Working through variants of a nanobody against BgtE-5929 from Blumeria

The target is BgtE-5929, a protein from Blumeria, the genus of powdery mildew fungi; the chain used here may be only one domain of it. Every structure and every verdict on binding below was computed, and nothing was measured at the bench.

Target sequence: MRLLRLASIIALHGHLVTVSSYNYYRCLSGVRFPKAKIHLLGTQIRNKADGHRIKYIDIEDGMPIYEFDTQVINNVRHLYLIKANLATEALWVMEEINEVRKYCNPT

Starting nanobody: QVQLQESGGGLVQTGGSLRLSCKASGRTFGLVAMAWSRQAPGKQREFVASINWNNGRTYYSGSVKGRFTVSRDNAKETVYLQMNDLKPEDSAVYYCAAFIVRTVGDNNWLDVYWGRGTQVTVSS

In silico complex, binder last:
């Protein structure tokens, strides 16, 4: 009963693309991010590698918080953040609206 | 290029108190937080407490909340850990950490520097 993840396989321009309808973080606003993207950002953070634009913004409980995206929705700025455990691979995703942070829920 | 000097460790009886200090020196531009972690023999290093440099906000592990207090002196670039009501399970090497933001191209990275540690031993 541990196979909770079913990926739809979509062929695009002759390339195999795996799309998981069960593997994303959903934020309270409805914005969502594929878990694969978040895990890739986590790897980039751990390796301090070039790639996606990522900026340190804060630290909580000894865990740094990085901004990885900003969107404007209905004229309101939304910040998207990753909180990373320095000792493990654990990650949390947050949405910040009007300086209030809320966790985005993994599905 | 950042040096951390911990002090204040030692032997103390259960219920006693100690105050640890850690001074950051060298190239401290970009310092955004300092923290304390600890490691007991046979265990992984664990987070104890931290303080954000700009706003003074503090964070504590559940095992020390209410007994330990982290504080800072920005002018001295020094962090302190006041440890009260010490228990044998608090015995460990306590490490200071400094968190420094480094900009590389379009990215801001957090570099962590560790001190050599100071031994705290709490006797029964």
């Amino acid at each position: 009963m541990r196979l909770l993840r079913l990926a739809s396989i979509i062929a695009l321009h002759g390339h195999l693309v795996t799309v998981s309808s069960y593997n994303y973080y959903r934020c309270l606003s409805g914005v969502r991010f594929p878990k694969a993207k978040i895990h890739l950002l986590g790897t980039q953070i751990r390796n301090k590698a070039d790639g996606h634009r990522i900026k340190y913004i804060d630290i909580e409980d000894g865990m740094p918080i990085y901004e990885f995206d900003t969107q404007v929705i209905n004229n309101v700025r939304h910040l998207y953040l990753i909180k990373a455990n320095l000792a493990t691979e654990a990650l949390w995703v947050m949405e910040e609206i009007n300086e209030v942070r809320k966790y985005c829920n993994p599905t | 290029q950042v040096q951390l000097q911990e002090s204040g460790g030692g032997l103390v009886q259960t219920g006693g108190s100690l105050r640890l200090s850690c001074k950051a020196s060298g190239r401290t531009f970009g310092l955004v937080a300092m923290a304390w972690s600890r490691q007991a023999p046979g265990k992984q290093r664990e987070f104890v407490a931290s303080i954000n440099w700009n706003n003074g906000r503090t964070y504590y592990s559940g095992s020390v909340k209410g007994r330990f207090t982290v504080s800072r002196d920005n002018a001295k670039e020094t962090v302190y850990l006041q440890m009260n009501d010490l228990k044998p399970e608090d015995s460990a090497v306590y490490y200071c950490a400094a968190f420094i933001v480094r900009t590389v191209g379009d990215n801001n990275w957090l570099d962590v520097y560790w001190g050599r540690g100071t031994q705290v031993t709490v006797s029964s």

Residues are numbered straight along each chain, not by an antibody scheme. In the starting model, the nanobody sat over a target surface made of the Lys48 to Ile54 loop, the strands carrying Lys55 to Glu60 and Pro64 to Tyr66, and the edges formed by Gln44, Ile45 and Leu86. The binder's CDR3 did most of the work. Its Trp109 lay among target Gln44, Ile45, Lys48 and Ile54, and its Asp111 formed a salt bridge with target Lys48. CDR1 added Val32 and Ala33, CDR2 added Asn52 and Tyr59, and framework Phe47 reached target Asp61 and Gly62. Each variant below is compared with the parent, meaning the best design up to that point.

1. The first variant carried Asn107Gly in CDR3. In the parent, the Asn107 side chain hydrogen-bonded to the backbone of target Ile54. Predicted binding was reduced, and the model gave no reliable placement for the new interface. Glycine has no side chain to make that hydrogen bond, which is a likely part of the loss. The parent stayed as it was.

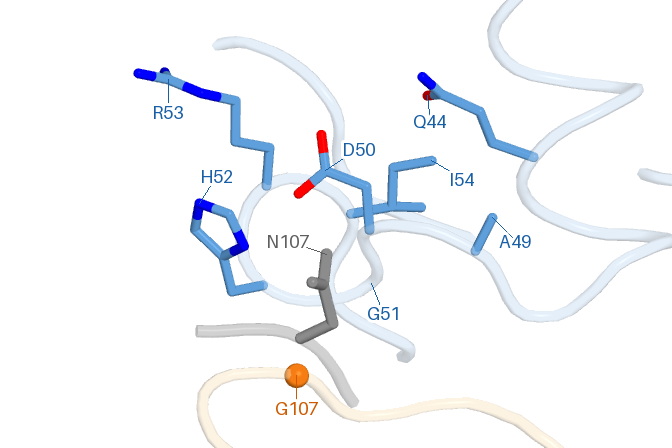
Asn107Gly, with the old side chain in gray, the new residue in orange and target residues Gln44 and Ala49 to Ile54 in blue. Each close-up shows one of several predicted models, with close polar atoms joined by dashes; the text counts only contacts that most of the models share.

2. The next variant combined Asn52Gln in CDR2 with Ile100Val and Val101Leu in CDR3. Asn52 hydrogen-bonded to target Asp58, Val101 rested against target Tyr56, and Ile100 had no steady contact with the target. Predicted binding was reduced, so the parent was kept. No trustworthy pose came back, so the new contacts are unknown, and the three mutations can't be separated.

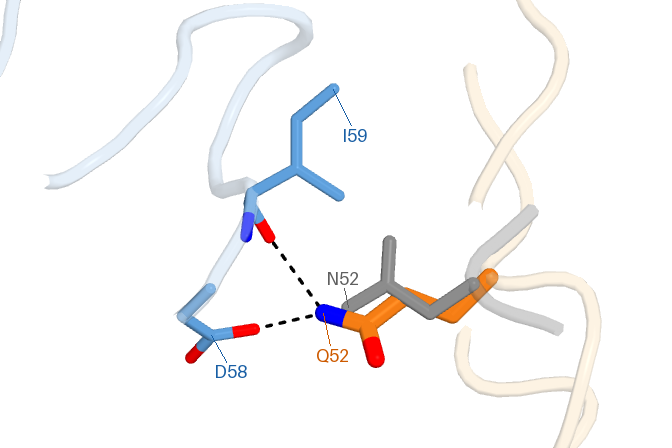
Asn52Gln beside target residues Asp58 and Ile59.

3. This variant joined Tyr59Met in CDR2 with Phe99Met and Asn108Ile in CDR3. Tyr59 lay against target Ile59, Glu60 and Asp61, while Phe99 covered Ile59 and Leu86. Asn108 shared a backbone-to-backbone hydrogen bond with target Ile54 and touched Lys55 and Tyr56. The outcome was reduced predicted binding, again without a dependable pose, and the parent did not change. Two aromatic rings and a polar side chain were lost together, so no single one can be blamed.

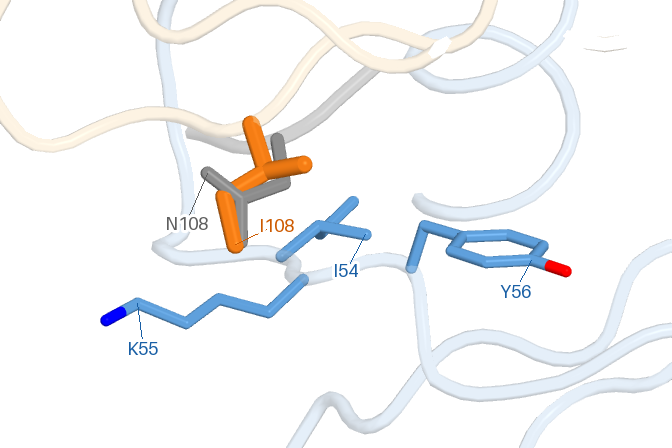
Asn108Ile, laid onto the earlier design's pose, near target residues Ile54, Lys55 and Tyr56.

4. Here the only mutation was Asn108Glu, at the same CDR3 position, where the parent's asparagine had the contacts just described. Predicted binding was strongly improved, and this variant became the new parent. Glu108 kept all the old contacts, and its side chain gained a hydrogen bond to the backbone of target Tyr56. That extra bond is the likeliest reason, and a negative charge near target Lys55 may also have suited the site.

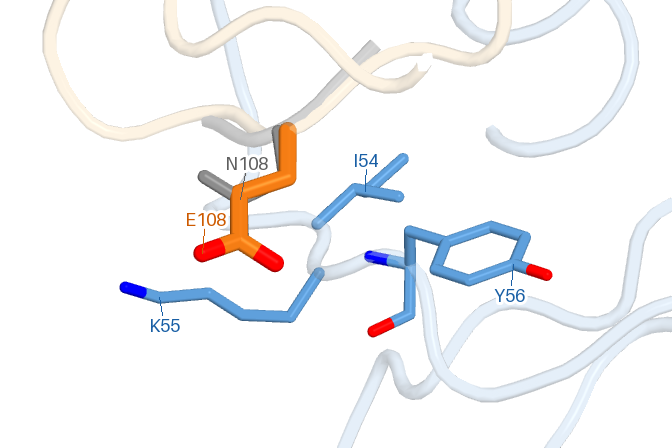
Asn108Glu near target residues Ile54, Lys55 and Tyr56.

5. Three CDR3 mutations came together: Phe99Ser, Asp111Trp and Val112Tyr. In the new parent, Phe99 sat on target Ile59 and Gly62, Asp111 held its salt bridge with Lys48, and Val112 only grazed Leu86. Predicted binding was strongly reduced, and the parent was retained. The new contacts could not be read with any confidence. Losing a large hydrophobic ring and a charge pair at once probably hurt, though their shares are unknown.

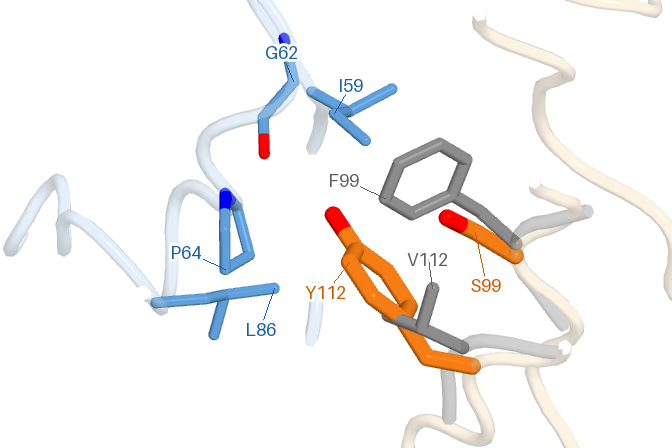
Val112Tyr and Phe99Ser, laid onto the earlier design's pose, near target residues Ile59, Gly62, Pro64 and Leu86.

6. This variant carried Phe99Tyr, Gly105Asn and Leu110Val, all in CDR3. Phe99 had the contacts given above, and Gly105 had none that were steady. Leu110 touched target Tyr56 and Pro64, while its backbone hydrogen-bonded to Lys48 and Tyr66. Predicted binding was improved, and all three mutations were carried forward. Tyr99 kept the aromatic contact and also reached Leu86. Val110 added contact with Tyr66 but kept only the backbone hydrogen bond to that residue, and Asn105 came just within reach of Asp50. Which mutation helped most can't be said.

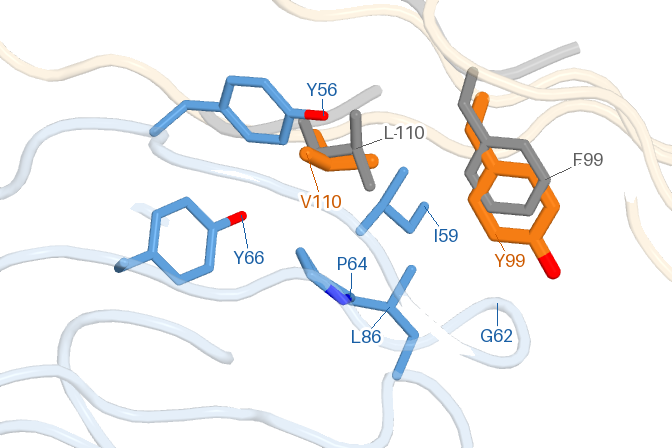
Leu110Val and Phe99Tyr near target residues Tyr56, Ile59, Gly62, Pro64, Tyr66 and Leu86.

7. Position 107 came up again, this time as Asn107Asp. The parent's Asn107 side chain still hydrogen-bonded to the backbone of target Ile54. Predicted binding was essentially unchanged, so the parent stayed. Asp107 hydrogen-bonded to the backbone of target Gly51, His52, Arg53 and Ile54, yet it also placed a negative charge close to target Asp50. That repulsion may have cancelled the gain. Elsewhere, Trp109 picked up Gly51 and Tyr99 lost Leu86.

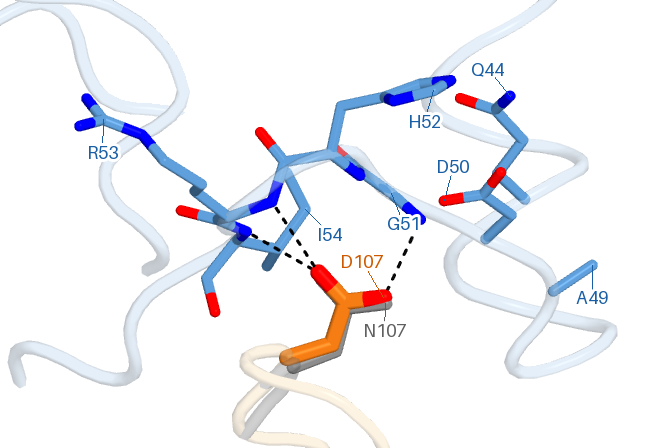
Asn107Asp near target residues Gln44 and Ala49 to Ile54.

8. Two CDR3 mutations were paired, Asp106Arg and Val112Asp. Asp106 had only light contact with target Arg53 and Ile54, and Val112 lay against Leu86. Predicted binding was improved, and the pair became part of the new parent. Arg106 now lay along Arg53, and Asp112 kept the Leu86 contact. In addition, Asn52 regained its hydrogen bond to Asp58, and the Asn107 side chain bonded to the backbone of Ala49. Neither mutation was tested alone here, and two arginines in contact offer no obvious explanation.

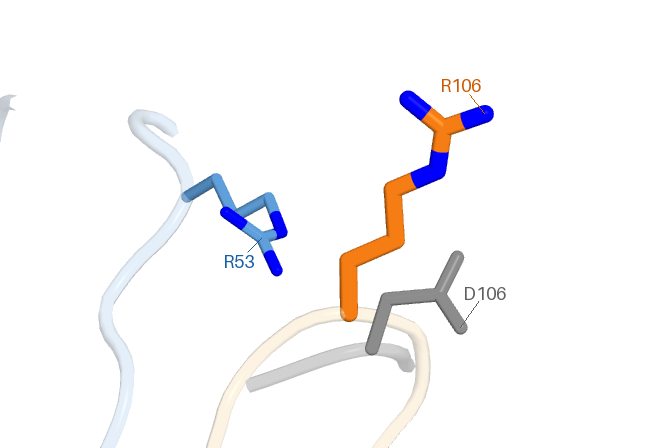
Asp106Arg near target residue Arg53.

9. Arg102Gly was the single mutation in this variant. The parent's Arg102, in CDR3, sat near target Lys48, a like charge, and made no favorable contact of its own. Predicted binding was strongly reduced, and the parent held. Gly102 touched nothing steadily. Arg106 lost Arg53, Asn107 lost the Ala49 backbone, and Glu108 lost Lys55, while Asn105 gained Asp50 and Asn107 gained contact with Ile54. Glycine's flexibility may have disturbed the loop, but the contacts don't really explain so large a drop.

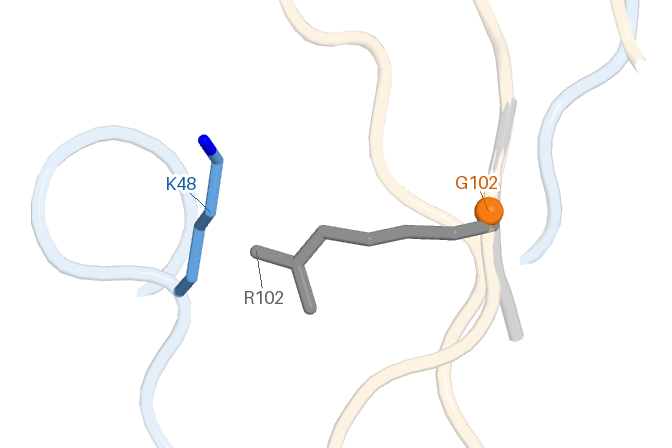
Arg102Gly near target residue Lys48.

10. Next came Asp112Ser, at the CDR3 position where the parent's aspartate rested against target Leu86. Predicted binding was reduced, and the parent was unchanged. Ser112 made only marginal contact with Leu86, although Arg106 gained a side-chain hydrogen bond to the backbone of Gly51. The smaller side chain probably covered Leu86 less well.

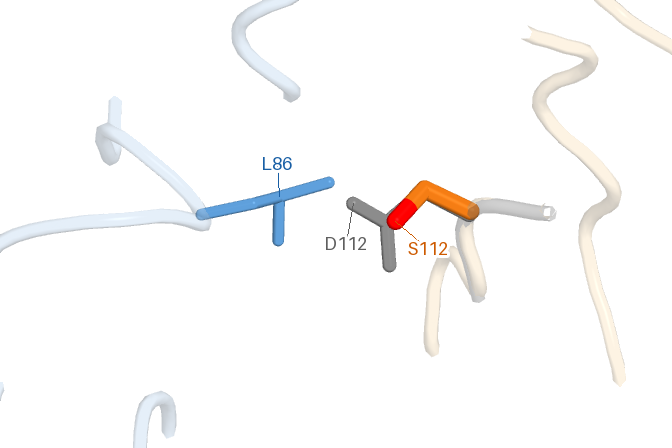
Asp112Ser near target residue Leu86.

11. This variant brought together Asn52Lys, Arg102Glu and Trp109Tyr. Asn52 hydrogen-bonded to target Asp58 and to the backbone of Ile59, and Arg102 sat near Lys48. Trp109 spread over Gln44, Ile45, Lys48, Ile54 and Tyr66. Predicted binding was reduced, so the parent remained. There were real gains: Lys52 formed a salt bridge with Asp58, Arg106 formed one with Asp50, and Tyr109 hydrogen-bonded to Gln44 and to the Ala49 backbone. Against that, Glu108 lost its backbone hydrogen bond with Ile54 and its contact with Lys55, and Asn107 lost the Ala49 backbone. The losses may have outweighed the gains, but the responsible mutation is not identifiable.

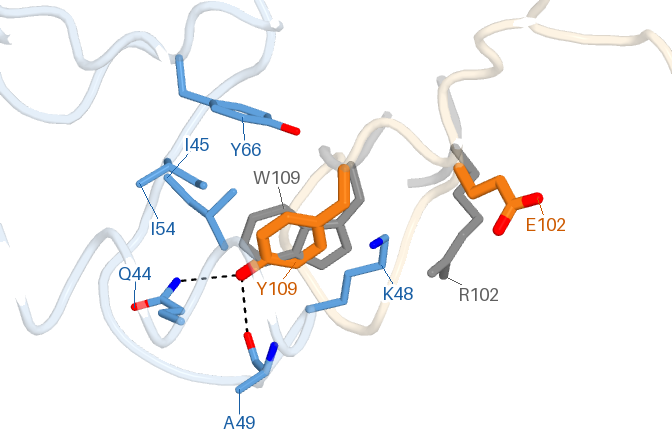
Trp109Tyr and Arg102Glu near target residues Gln44, Ile45, Lys48, Ala49, Ile54 and Tyr66.

12. Asn107Trp and Val110Met were made together. The Asn107 side chain bonded to the backbone of target Ala49 and Ile54. Val110 touched Tyr56, Pro64 and Tyr66, with backbone hydrogen bonds to Lys48 and Tyr66. Predicted binding was strongly reduced, and the parent was kept. The resulting pose was too uncertain to interpret. Both new side chains are bulkier than the old ones, so crowding is plausible.

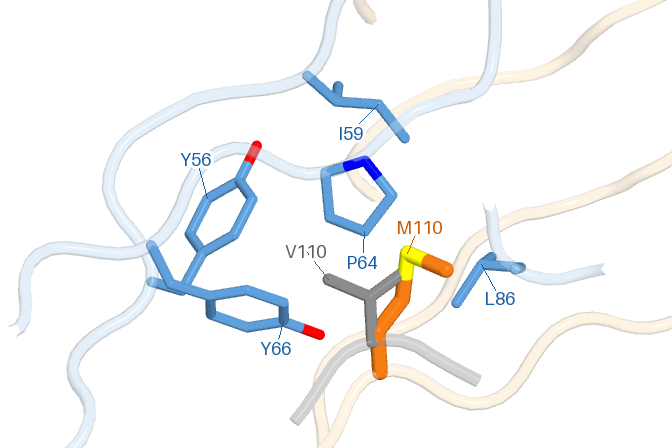
Val110Met, laid onto the earlier design's pose, near target residues Tyr56, Ile59, Pro64, Tyr66 and Leu86.

13. Asp112Gly revisited the residue lying against target Leu86. Predicted binding was reduced and the parent stayed in place. As with serine, contact with Leu86 shrank to almost nothing, and Arg106 gained the hydrogen bond to the Gly51 backbone. Lost coverage of Leu86 is again the simplest reading.

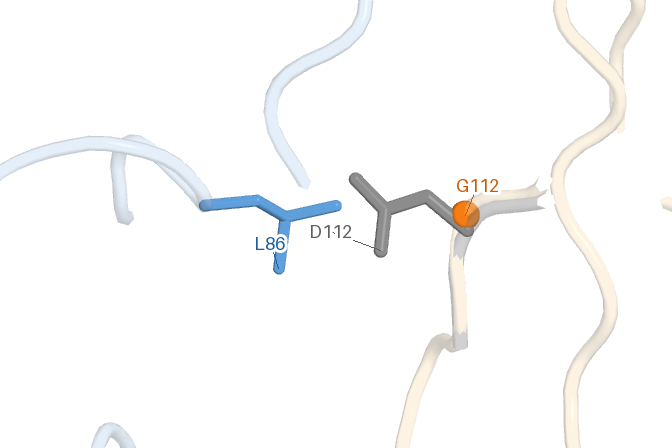
Asp112Gly near target residue Leu86.

14. Trp109Thr was combined with Asp111Gln. Trp109 had its broad set of five target contacts, and Asp111 its salt bridge with Lys48. Predicted binding was reduced, and the parent was not replaced. Thr109 made only slight contact with Ala49 and Tyr66, and Gln111 touched Lys48 without a charge pair. Asp112 picked up a salt bridge with Lys48, but Glu108 lost its backbone bond with Ile54. Loss of the large aromatic surface probably mattered, though the paired mutation clouds this.

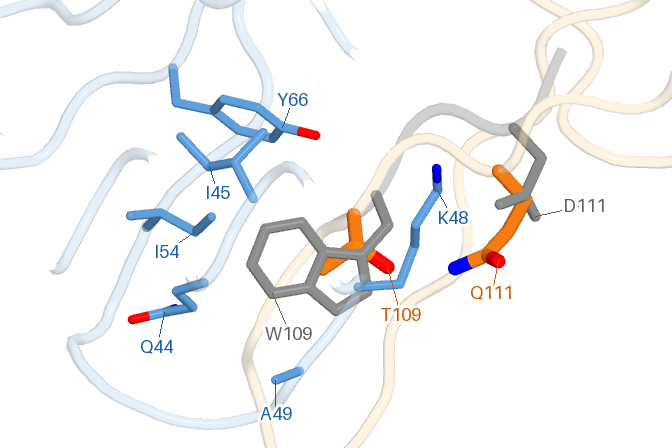
Trp109Thr and Asp111Gln near target residues Gln44, Ile45, Lys48, Ala49, Ile54 and Tyr66.

15. Tyr99Ala was tested alone. Tyr99 covered target Ile59, Gly62 and Leu86. Predicted binding was strongly reduced, leaving the parent as before. Ala99 made only faint contact with Ile59, and the Asn52 bond to Asp58 disappeared too. Removing a large aromatic side chain from this apolar patch is the likely cause.

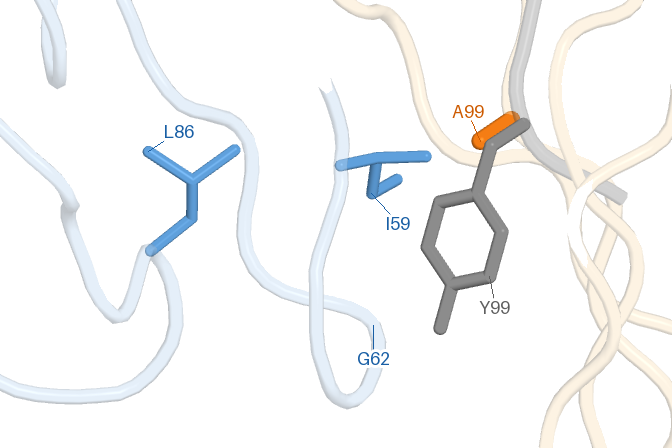
Tyr99Ala near target residues Ile59, Gly62 and Leu86.

16. In CDR1, Ala33Val changed a small residue resting on target Ile59. Predicted binding was reduced, and the parent stood. Val33 kept Ile59, and Tyr99 gained a side-chain hydrogen bond to the Gly62 backbone. However, Asn52 lost its hydrogen bonds to Asp58 and the Ile59 backbone. The added bulk may have disturbed its neighbors.

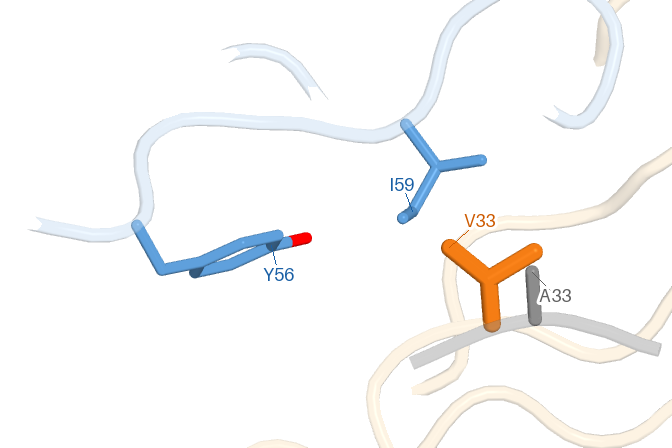
Ala33Val near target residues Tyr56 and Ile59.

17. The last variant paired Ala33Gly with Arg102Ile. Ala33 touched target Ile59, and Arg102 sat near Lys48. Predicted binding was reduced, so the parent was not displaced. Neither new residue had steady contact with the target, and Val110 lost its backbone hydrogen bond to Lys48. The missing methyl group at position 33 may have contributed, but the two effects can't be split.

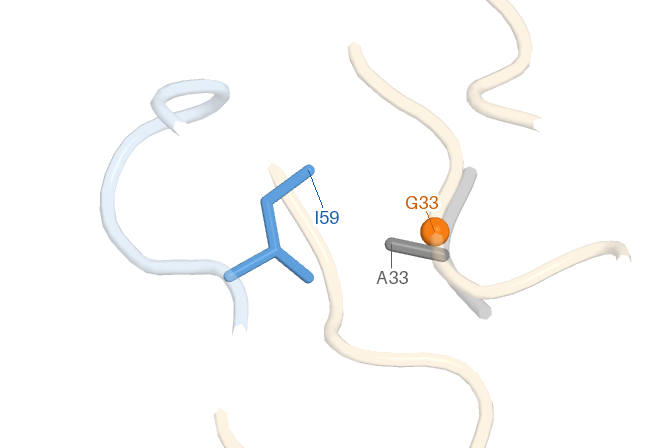
Ala33Gly near target residue Ile59.

The best design overall was therefore the variant from paragraph 8. It carries Phe99Tyr, Gly105Asn, Asp106Arg, Asn108Glu, Leu110Val and Val112Asp, and its predicted binding was strongly improved over the starting nanobody.

Best design: QVQLQESGGGLVQTGGSLRLSCKASGRTFGLVAMAWSRQAPGKQREFVASINWNNGRTYYSGSVKGRFTVSRDNAKETVYLQMNDLKPEDSAVYYCAAYIVRTVNRNEWVDDYWGRGTQVTVSS

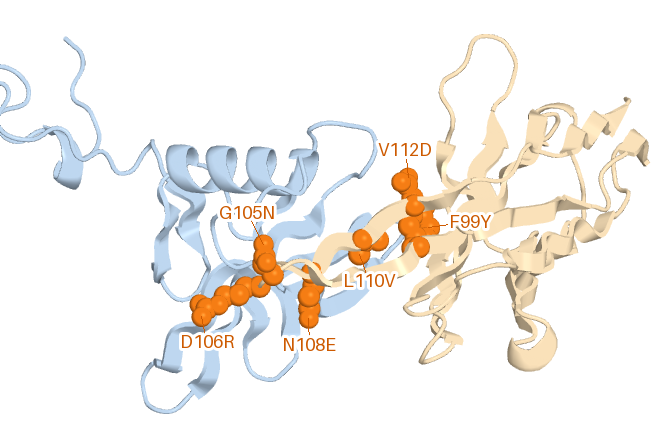
The whole complex, with the target in pale blue, the nanobody in pale orange and the side chains that differ from the start as orange spheres.

What this target wants from a binder, as far as the predictions go, is a CDR3 that combines aromatic cover with well-placed polar groups. Position 99 favored a large aromatic over Ile59, Gly62 and Leu86, and cutting it to alanine was costly. Position 108 favored glutamate, which bonds to the Tyr56 backbone beside Lys55. Position 107 favored a small polar side chain that reaches the backbone of the 49 to 54 loop: asparagine and aspartate came out level, and glycine was worse. At 112, aspartate was favored over serine or glycine against Leu86.

Other lessons are less certain because mutations came together. Tryptophan at 109, aspartate at 111 facing Lys48, asparagine at 52 facing Asp58 and valine at 110 all look worth keeping. Position 33 seems to want alanine, since valine alone was worse and glycine did no better in a pair. Arg102 is worth keeping too, even though its contacts don't show why. The predictions advise against stripping side chains from the CDR3 contact positions, and against assuming that a new salt bridge or hydrogen bond will make up for contacts lost elsewhere.